User: What surface of the target does this nanobody cover, and with which residues? The target is a death domain-containing protein from Paraburkholderia phenazinium, possibly just one domain of it.
Target sequence: MISRLSERENALEHINAICLRLFDIWCQRRSTTALTYLLHCWPLMDSRPATVRRLHKTLSELRRTHLETIDAETEQALFELADWTDEILQDAPLPDRSLPMANRELVHAISG
Starting nanobody sequence: EVQLVESGGGLVQAGGSLRLSCVASGITEKDDMQAWYRQPPGNERDWVATIHGDLIFQADSVKGRFTVSRDNAKNTLYLQMNSLEPEDTATYYCWDAEYPIWGQGTLVTVSS

The predicted pose of the binder on its target:
């Protein structure tokens, strides 16, 4: 239980660090398209699953539709980011409070 | 400790104008990146505008109507909002990349 909170906090710190790295890279390159996508989903206002899903979804769409903004360095950063967002979403509690919670592992499987 | 305090929100009729202020207090090791975000009632946070150095980025939904600016002598970030629409109703938050930190928000209500 305590290590679960520590792992979640660690994942959020990595997500923020990667987003800052991407922001700095795209500012240096003056990639306004990529920056617009990033700024729509970062910084995170909270750590709810919906907020983290929006980050993942938005940056995945950037990768798919604007390949000219992506090189090896930023692609690696985006893959690392996806891994950390998956870590959070894999462990996220179900947002509906009325749902019975018989086992936390079942909740993680549902929120994937 | 650094705090961001938003002000200038209120009730305004559609077509009207408001100017929001965000004052930074305490020790400010300024980052060049500051931003406005908004959260409509019952919805997710939306990006409004970002200043980074000499660069200004704005969401398409507010282009031509909102202007972001800052006064470094007063440690204040501004958002001038013109031609307000009911869809602009939200709590507006300022954000500073240093630390990073969020303000507590100021409510803007636009009535028809």

Advisor: It covers a mostly nonpolar patch. Helices supply the target's Leu20, Phe23, Cys27, Thr32, Leu35, Thr36, Leu39 and His40; loops add Arg30, Trp42, Pro43, Met45, Asp46 and Arg48. On the binder, numbered straight along the chain, Met33 in the first binding loop (CDR1) meets the target's Phe23 and Trp42. In the second (CDR2), Thr50, His52 and Phe57 cover Leu39, Phe23, Cys27 and Leu35. Trp95 in the third loop (CDR3) and framework residues Tyr37, Trp47 and Trp102 also take part. The structures are computed, and every verdict on binding here comes from a predicted interface score, not a measurement.

User: Step 1 is Met33→Phe in CDR1. Met33 touches the target's Phe23 and Trp42. How does the edit fare?

Advisor: It is predicted to boost binding, plainly, so the edited design becomes the parent sequence. Phe33 keeps both contacts and adds the target's Leu20. An aromatic ring probably suits this nonpolar, partly aromatic spot better than a flexible thioether.

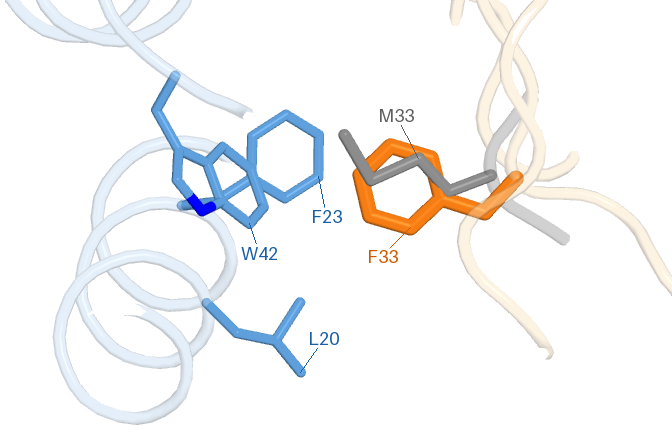
Met33→Phe near the target's Leu20, Phe23 and Trp42, with the old side chain gray, the new one orange and the target blue. In every panel, a dashed line is a polar contact in that particular model; the text counts only contacts that most of the models share.

User: Step 2 joins two edits, Gln34→Met/Phe57→Val. What do the old residues do?

Advisor: Gln34, in CDR1, has no steady contact with the target. Phe57, in CDR2, lies against the target's Cys27 and Leu35. The predicted effect of the pair is positive, again plainly, and both edits are carried forward. Met34 still makes no steady contact, and Val57 keeps only Leu35. The binder shifts: Tyr37 trades its side-chain hydrogen bonds to the backbone of Leu39 and Trp42, and its contact with Pro43, for Met45, while binder Asp54 gains a salt bridge with the target's Arg30. That charge pairing may help, but the gain can't be assigned to either edit.

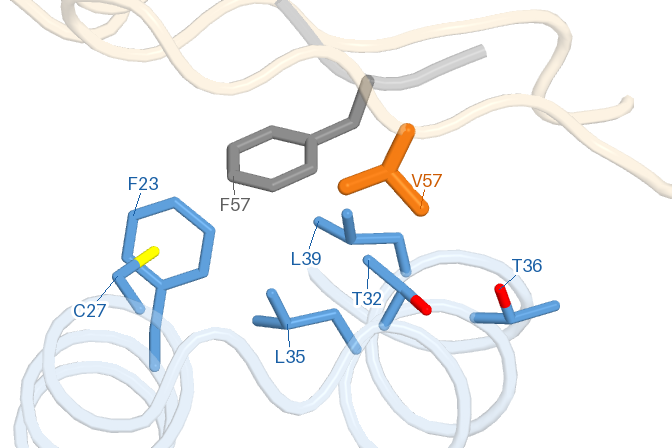
Phe57→Val from the paired edit, with the target's Phe23, Cys27, Thr32, Leu35, Thr36 and Leu39.

User: Step 3 is Ala59→Phe, late in CDR2. Ala59 only grazes the target's His40. What follows?

Advisor: The predicted effect is negative, and large, so the parent sequence stays. Phe59 does rest against His40, but the pose moves and contacts elsewhere vanish: Tyr37 with Met45, Asp54 with Arg30, and Val57 with Leu35. The likely problem is bulk, with one new contact costing several others.

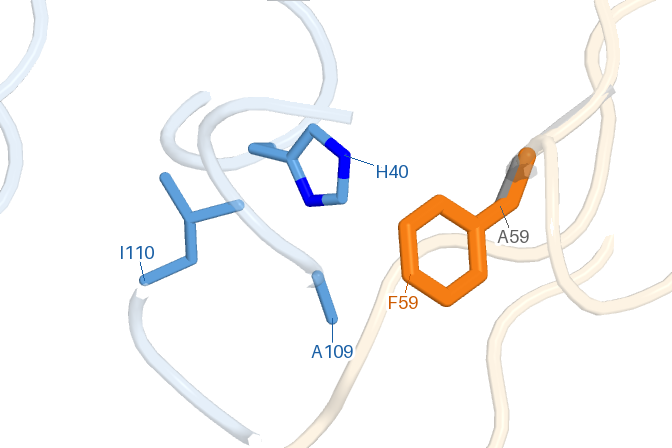
Ala59→Phe, with the target's His40, Ala109 and Ile110.

User: Step 4 is Thr50→Ser/Val57→Ala, both in CDR2. Thr50 touches the target's Leu39, and Val57 touches Leu35.

Advisor: Together they are predicted to diminish binding badly, and neither is kept. The model gives no reliable placement, so there are no new contacts to interpret. Both replacements are smaller and offer less nonpolar surface to the two leucines, a plausible cause, though the edits aren't separated.

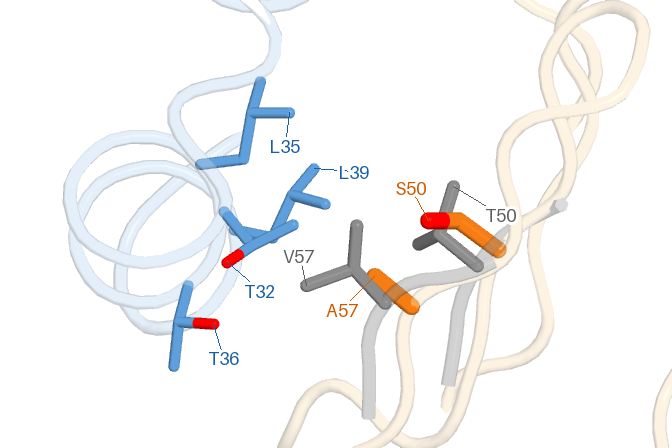
Thr50→Ser/Val57→Ala, with the target's Thr32, Leu35, Thr36 and Leu39.

User: Step 5 is His52→Asn. His52, in CDR2, reaches the target's Phe23 and Cys27. Does Asn serve as well?

Advisor: No: binding is predicted to be far weaker, and His52 remains in the parent sequence. Asn52 holds Phe23 but loses Cys27. Tyr37 regains a side-chain hydrogen bond to the backbone of Leu39, evidently without making up the difference. Asn is smaller and lacks an aromatic ring, so it probably covers this nonpolar spot less well.

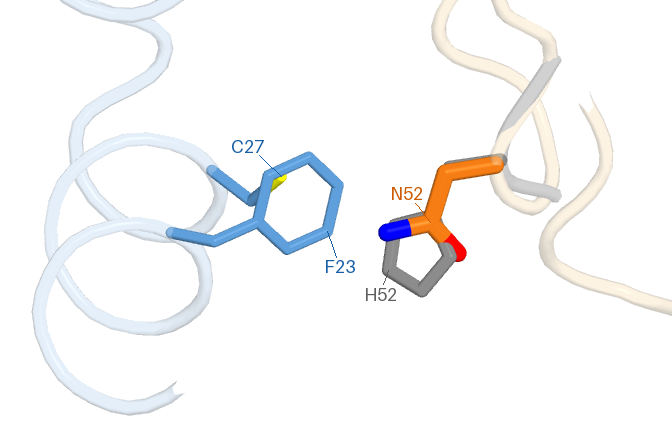
His52→Asn, with the target's Phe23 and Cys27.

User: Step 6 is Asp54→Asn/Leu55→Asp, neighbors in CDR2. What is at stake there?

Advisor: Asp54 forms the salt bridge with the target's Arg30, while Leu55 rests on Cys27. The predicted effect of changing both is strongly negative, leaving the parent sequence as it was. No trustworthy pose emerges. The pair removes a negative charge at 54 and puts one where a nonpolar side chain sat, and either change could be responsible.

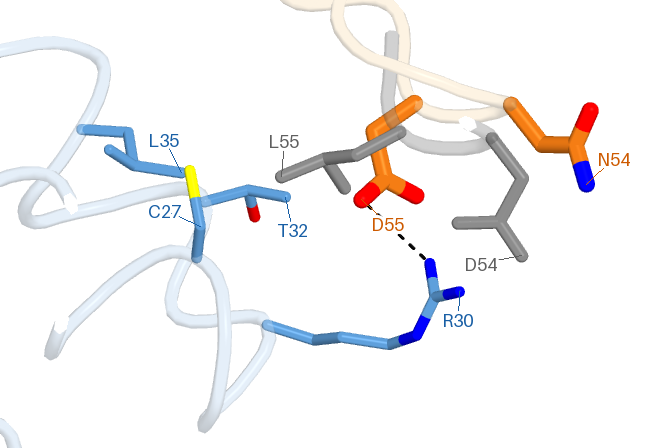
Asp54→Asn/Leu55→Asp, with the target's Cys27, Arg30, Thr32 and Leu35.

User: Step 7 is Asp54→Gly alone, which takes away the whole side chain facing Arg30. And the outcome?

Advisor: A large drop in binding is predicted, so Asp54 stays. Gly54 makes no steady contact. Tyr37 gains a side-chain hydrogen bond to the backbone of Trp42, and binder Arg45 now touches Met45, yet the prediction remains poor. Losing the charge pair with Arg30 is the likeliest reason.

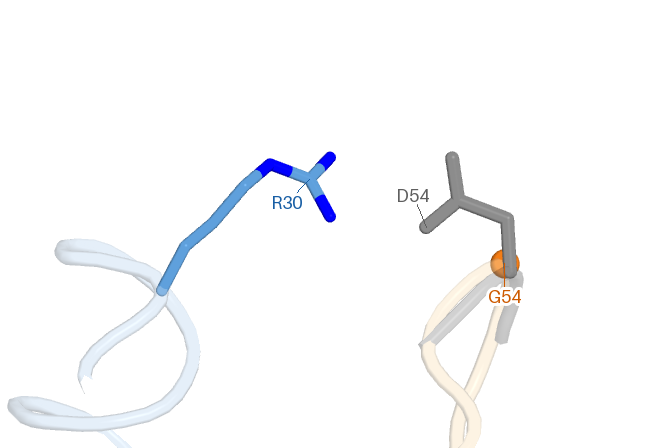
Asp54→Gly, with the target's Arg30.

User: Step 8 is Leu55→Glu/Val57→Tyr. Leu55 touches the target's Cys27, and Val57 touches Leu35. What happens when both change?

Advisor: Predicted binding is essentially unchanged, and the parent sequence is retained. Glu55 forms its own salt bridge with Arg30 while Asp54 loses its one, and Tyr57 covers Leu35 and Leu39. Tyr37 returns to the backbone of Leu39 and Trp42 and to Pro43, giving up Met45; Thr50 lets go of Leu39. One acidic partner for Arg30 seems to replace another, which may be why the pair breaks even.

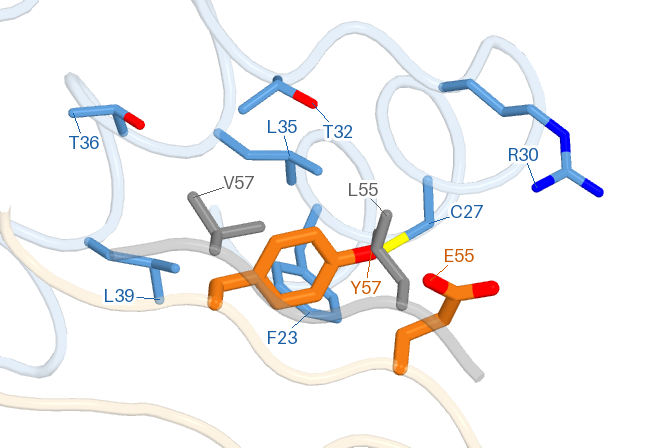
Leu55→Glu/Val57→Tyr, with the target's Phe23, Cys27, Arg30, Thr32, Leu35, Thr36 and Leu39.

User: Step 9 returns to CDR1 with Phe33→Tyr. Phe33 now touches the target's Phe23 and Trp42, and Tyr differs by just one hydroxyl.

Advisor: Even so, the edit is predicted to diminish binding greatly, and Phe33 is kept. Tyr33 holds the same two contacts, and Tyr37 and Arg45 even gain some, so the contacts don't explain the loss. A polar hydroxyl in nonpolar surroundings may carry a cost, but that is only a guess.

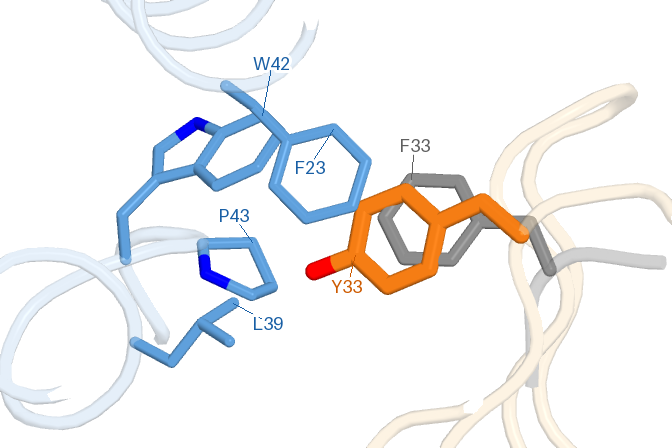
Phe33→Tyr, with the target's Phe23, Leu39, Trp42 and Pro43.

User: Step 10 is Asp54→Asn by itself. Asn is nearly the same size as Asp but has no charge. Can it stand in opposite Arg30?

Advisor: Not according to the prediction: the effect is negative, though less severe than with Gly, and the parent sequence keeps Asp54. Asn54 has no steady contact. Thr50 and Val57 also lose Leu39 and Leu35, while Tyr37 gains contacts. With size nearly constant, the missing charge is the natural suspect.

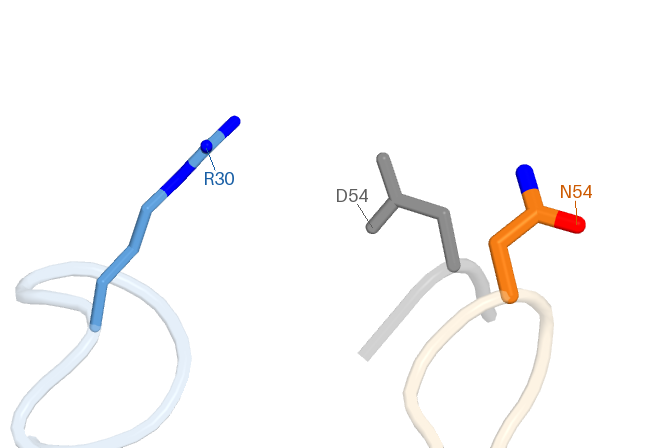
Asp54→Asn, with the target's Arg30.

User: Step 11 is Leu55→Val, a slightly smaller nonpolar side chain over the target's Cys27. How does it compare?

Advisor: Much worse, by prediction, and Leu55 stays in place. Val55 still touches Cys27, but the pose shifts and Tyr37 exchanges Met45 for Pro43 and the backbone of Leu39 and Trp42. Val's smaller size may leave the spot less well filled, although the listed contacts don't prove it.

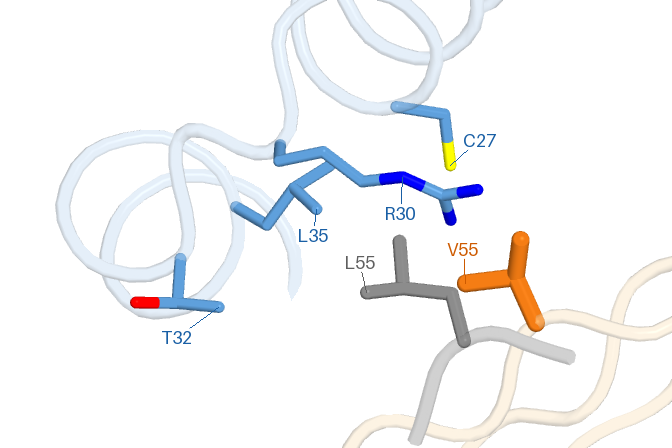
Leu55→Val, with the target's Cys27, Arg30, Thr32 and Leu35.

User: Step 12 goes larger at the same position, Leu55→Tyr. What does the extra reach bring?

Advisor: It too is predicted to diminish binding strongly, so the parent sequence stands. Tyr55 touches Cys27, Arg30 and Leu35, more than Leu55 did. Meanwhile Asp54 loses its salt bridge with Arg30, Val57 loses Leu35 and Thr50 loses Leu39. The larger side chain probably displaces its neighbors' contacts.

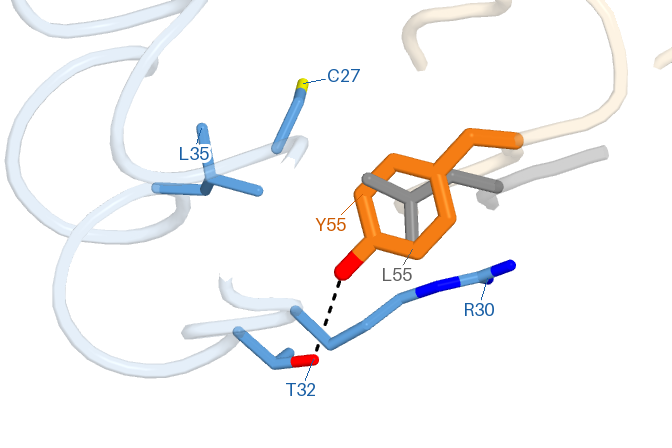
Leu55→Tyr, with the target's Cys27, Arg30, Thr32 and Leu35.

User: Step 13 is Asp54→Trp, which swaps the acid facing Arg30 for a large aromatic.

Advisor: The predicted effect is heavily negative, and Asp54 is retained. Trp54 does lie against Arg30, and Leu55 picks up Leu35, but Val57 loses it. Contact with the arginine evidently isn't enough; a neutral ring can't supply the opposite charge.

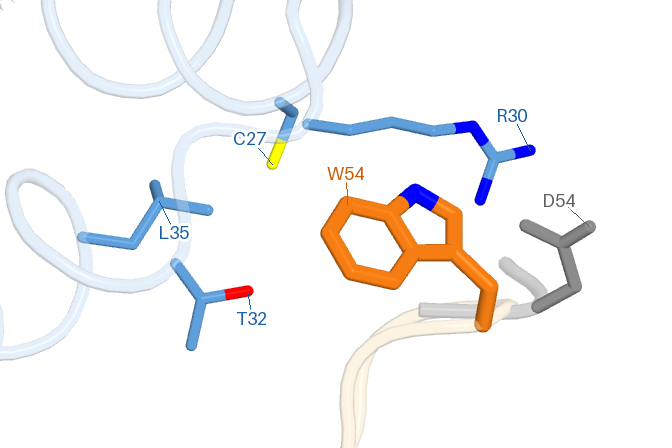
Asp54→Trp, with the target's Cys27, Arg30, Thr32 and Leu35.

User: Step 14 is Phe33→Trp, a bigger aromatic beside the target's Phe23 and Trp42. What is the verdict?

Advisor: This one is predicted to boost binding, plainly, and Trp33 enters the parent sequence. It touches the same two residues in a slightly different pose. Its larger aromatic surface may cover them better, though the contact list alone doesn't show it.

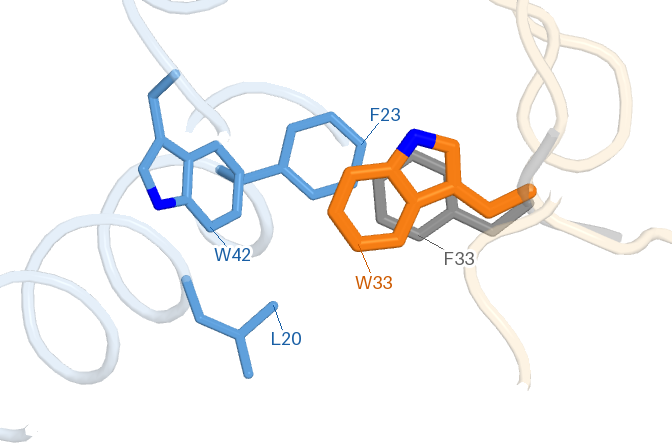
Phe33→Trp, with the target's Leu20, Phe23 and Trp42.

User: Step 15 is Leu55→Pro, again at the residue over Cys27.

Advisor: Binding is predicted to fall sharply, and Leu55 remains. The model finds no dependable pose, so the contacts can't say why.

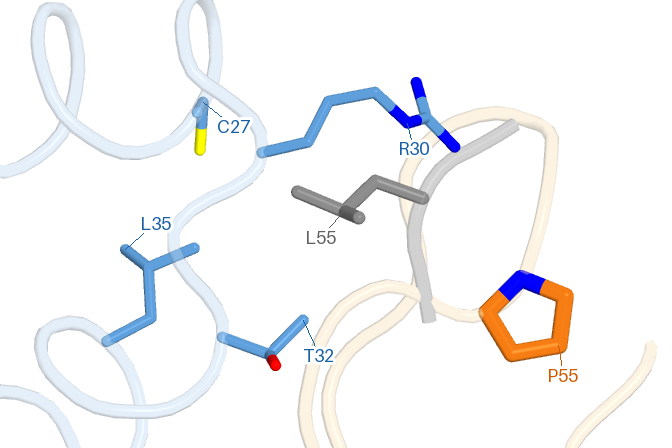
Leu55→Pro, with the target's Cys27, Arg30, Thr32 and Leu35.

User: Step 16 is Pro100→Asn in CDR3. Does Pro100 touch the target at all?

Advisor: Not steadily, and neither does Asn100. The predicted effect is neutral, so the parent sequence is unchanged. That fits a position away from the contact surface.

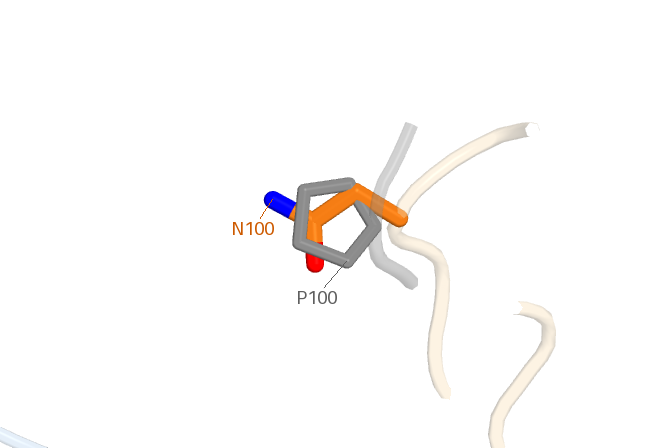
Pro100→Asn, with no target residue close enough to be drawn.

User: Step 17 is Val57→Tyr, this time with Leu55 left alone. Val57 sits on the target's Leu35 and Thr36. What does the prediction say?

Advisor: A large loss of binding, so Val57 stays. No reliable pose results. Size alone is a weak explanation, since Phe57 was accommodated in the starting design; Tyr57 held its own only alongside Glu55, and the reason is unclear.

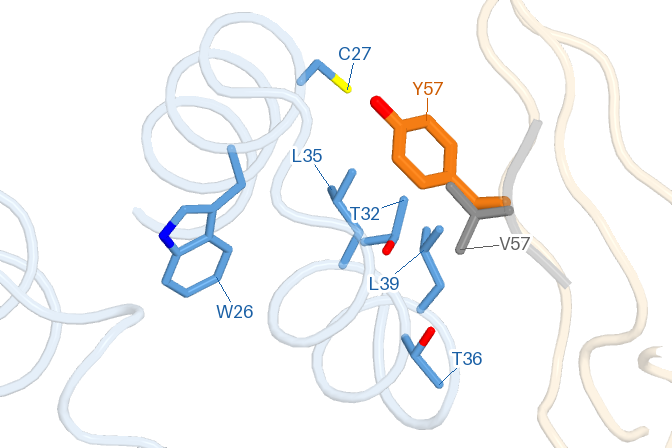
Val57→Tyr, with the target's Trp26, Cys27, Thr32, Leu35, Thr36 and Leu39.

User: Which design comes out best overall?

Advisor: The parent sequence from step 14, carrying Trp33, Met34 and Val57. It is predicted to bind far better than the starting design, with a confidently modelled interface.
Best design sequence: EVQLVESGGGLVQAGGSLRLSCVASGITEKDDWMAWYRQPPGNERDWVATIHGDLIVQADSVKGRFTVSRDNAKNTLYLQMNSLEPEDTATYYCWDAEYPIWGQGTLVTVSS

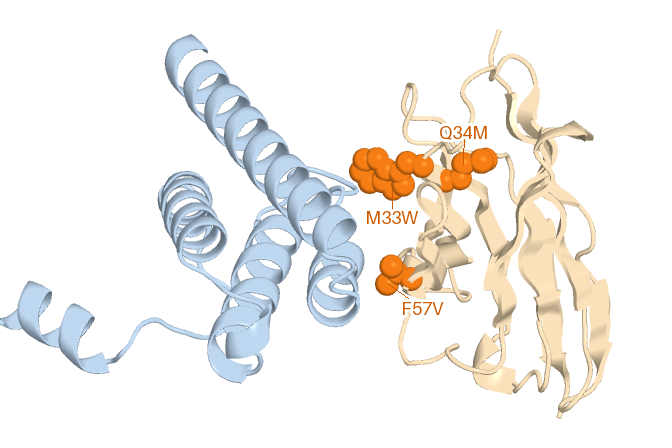
The whole complex, with the target pale blue, the binder pale orange and the side chains changed from the start shown as orange spheres.

User: So what does this target want from a binder?

Advisor: The predictions favor a large, nonpolar aromatic at 33, against the target's Phe23 and Trp42: Trp over Phe over Met, with Tyr to be avoided. At 54 they favor an acid to pair with Arg30; Asn, Gly and Trp all fall short. Position 55 favors Leu over Cys27. Val, Tyr and Pro each do much worse, and Glu breaks even only together with Tyr57. His52 is preferred to Asn, and Ala59 should stay small.

Some lessons are less certain. Val57 suits Leu35 and Thr36, but it arrived with Met34, so their shares of the gain are unknown. Thr50, on Leu39, was changed only together with Val57. Position 100 seems free to vary. Tyr37, Trp47, Trp95 and Trp102 complete the modelled interface around Leu39, His40, Pro43 and Met45, and Glu44 pairs with Arg48; none of these was tested, so keeping them is the cautious choice.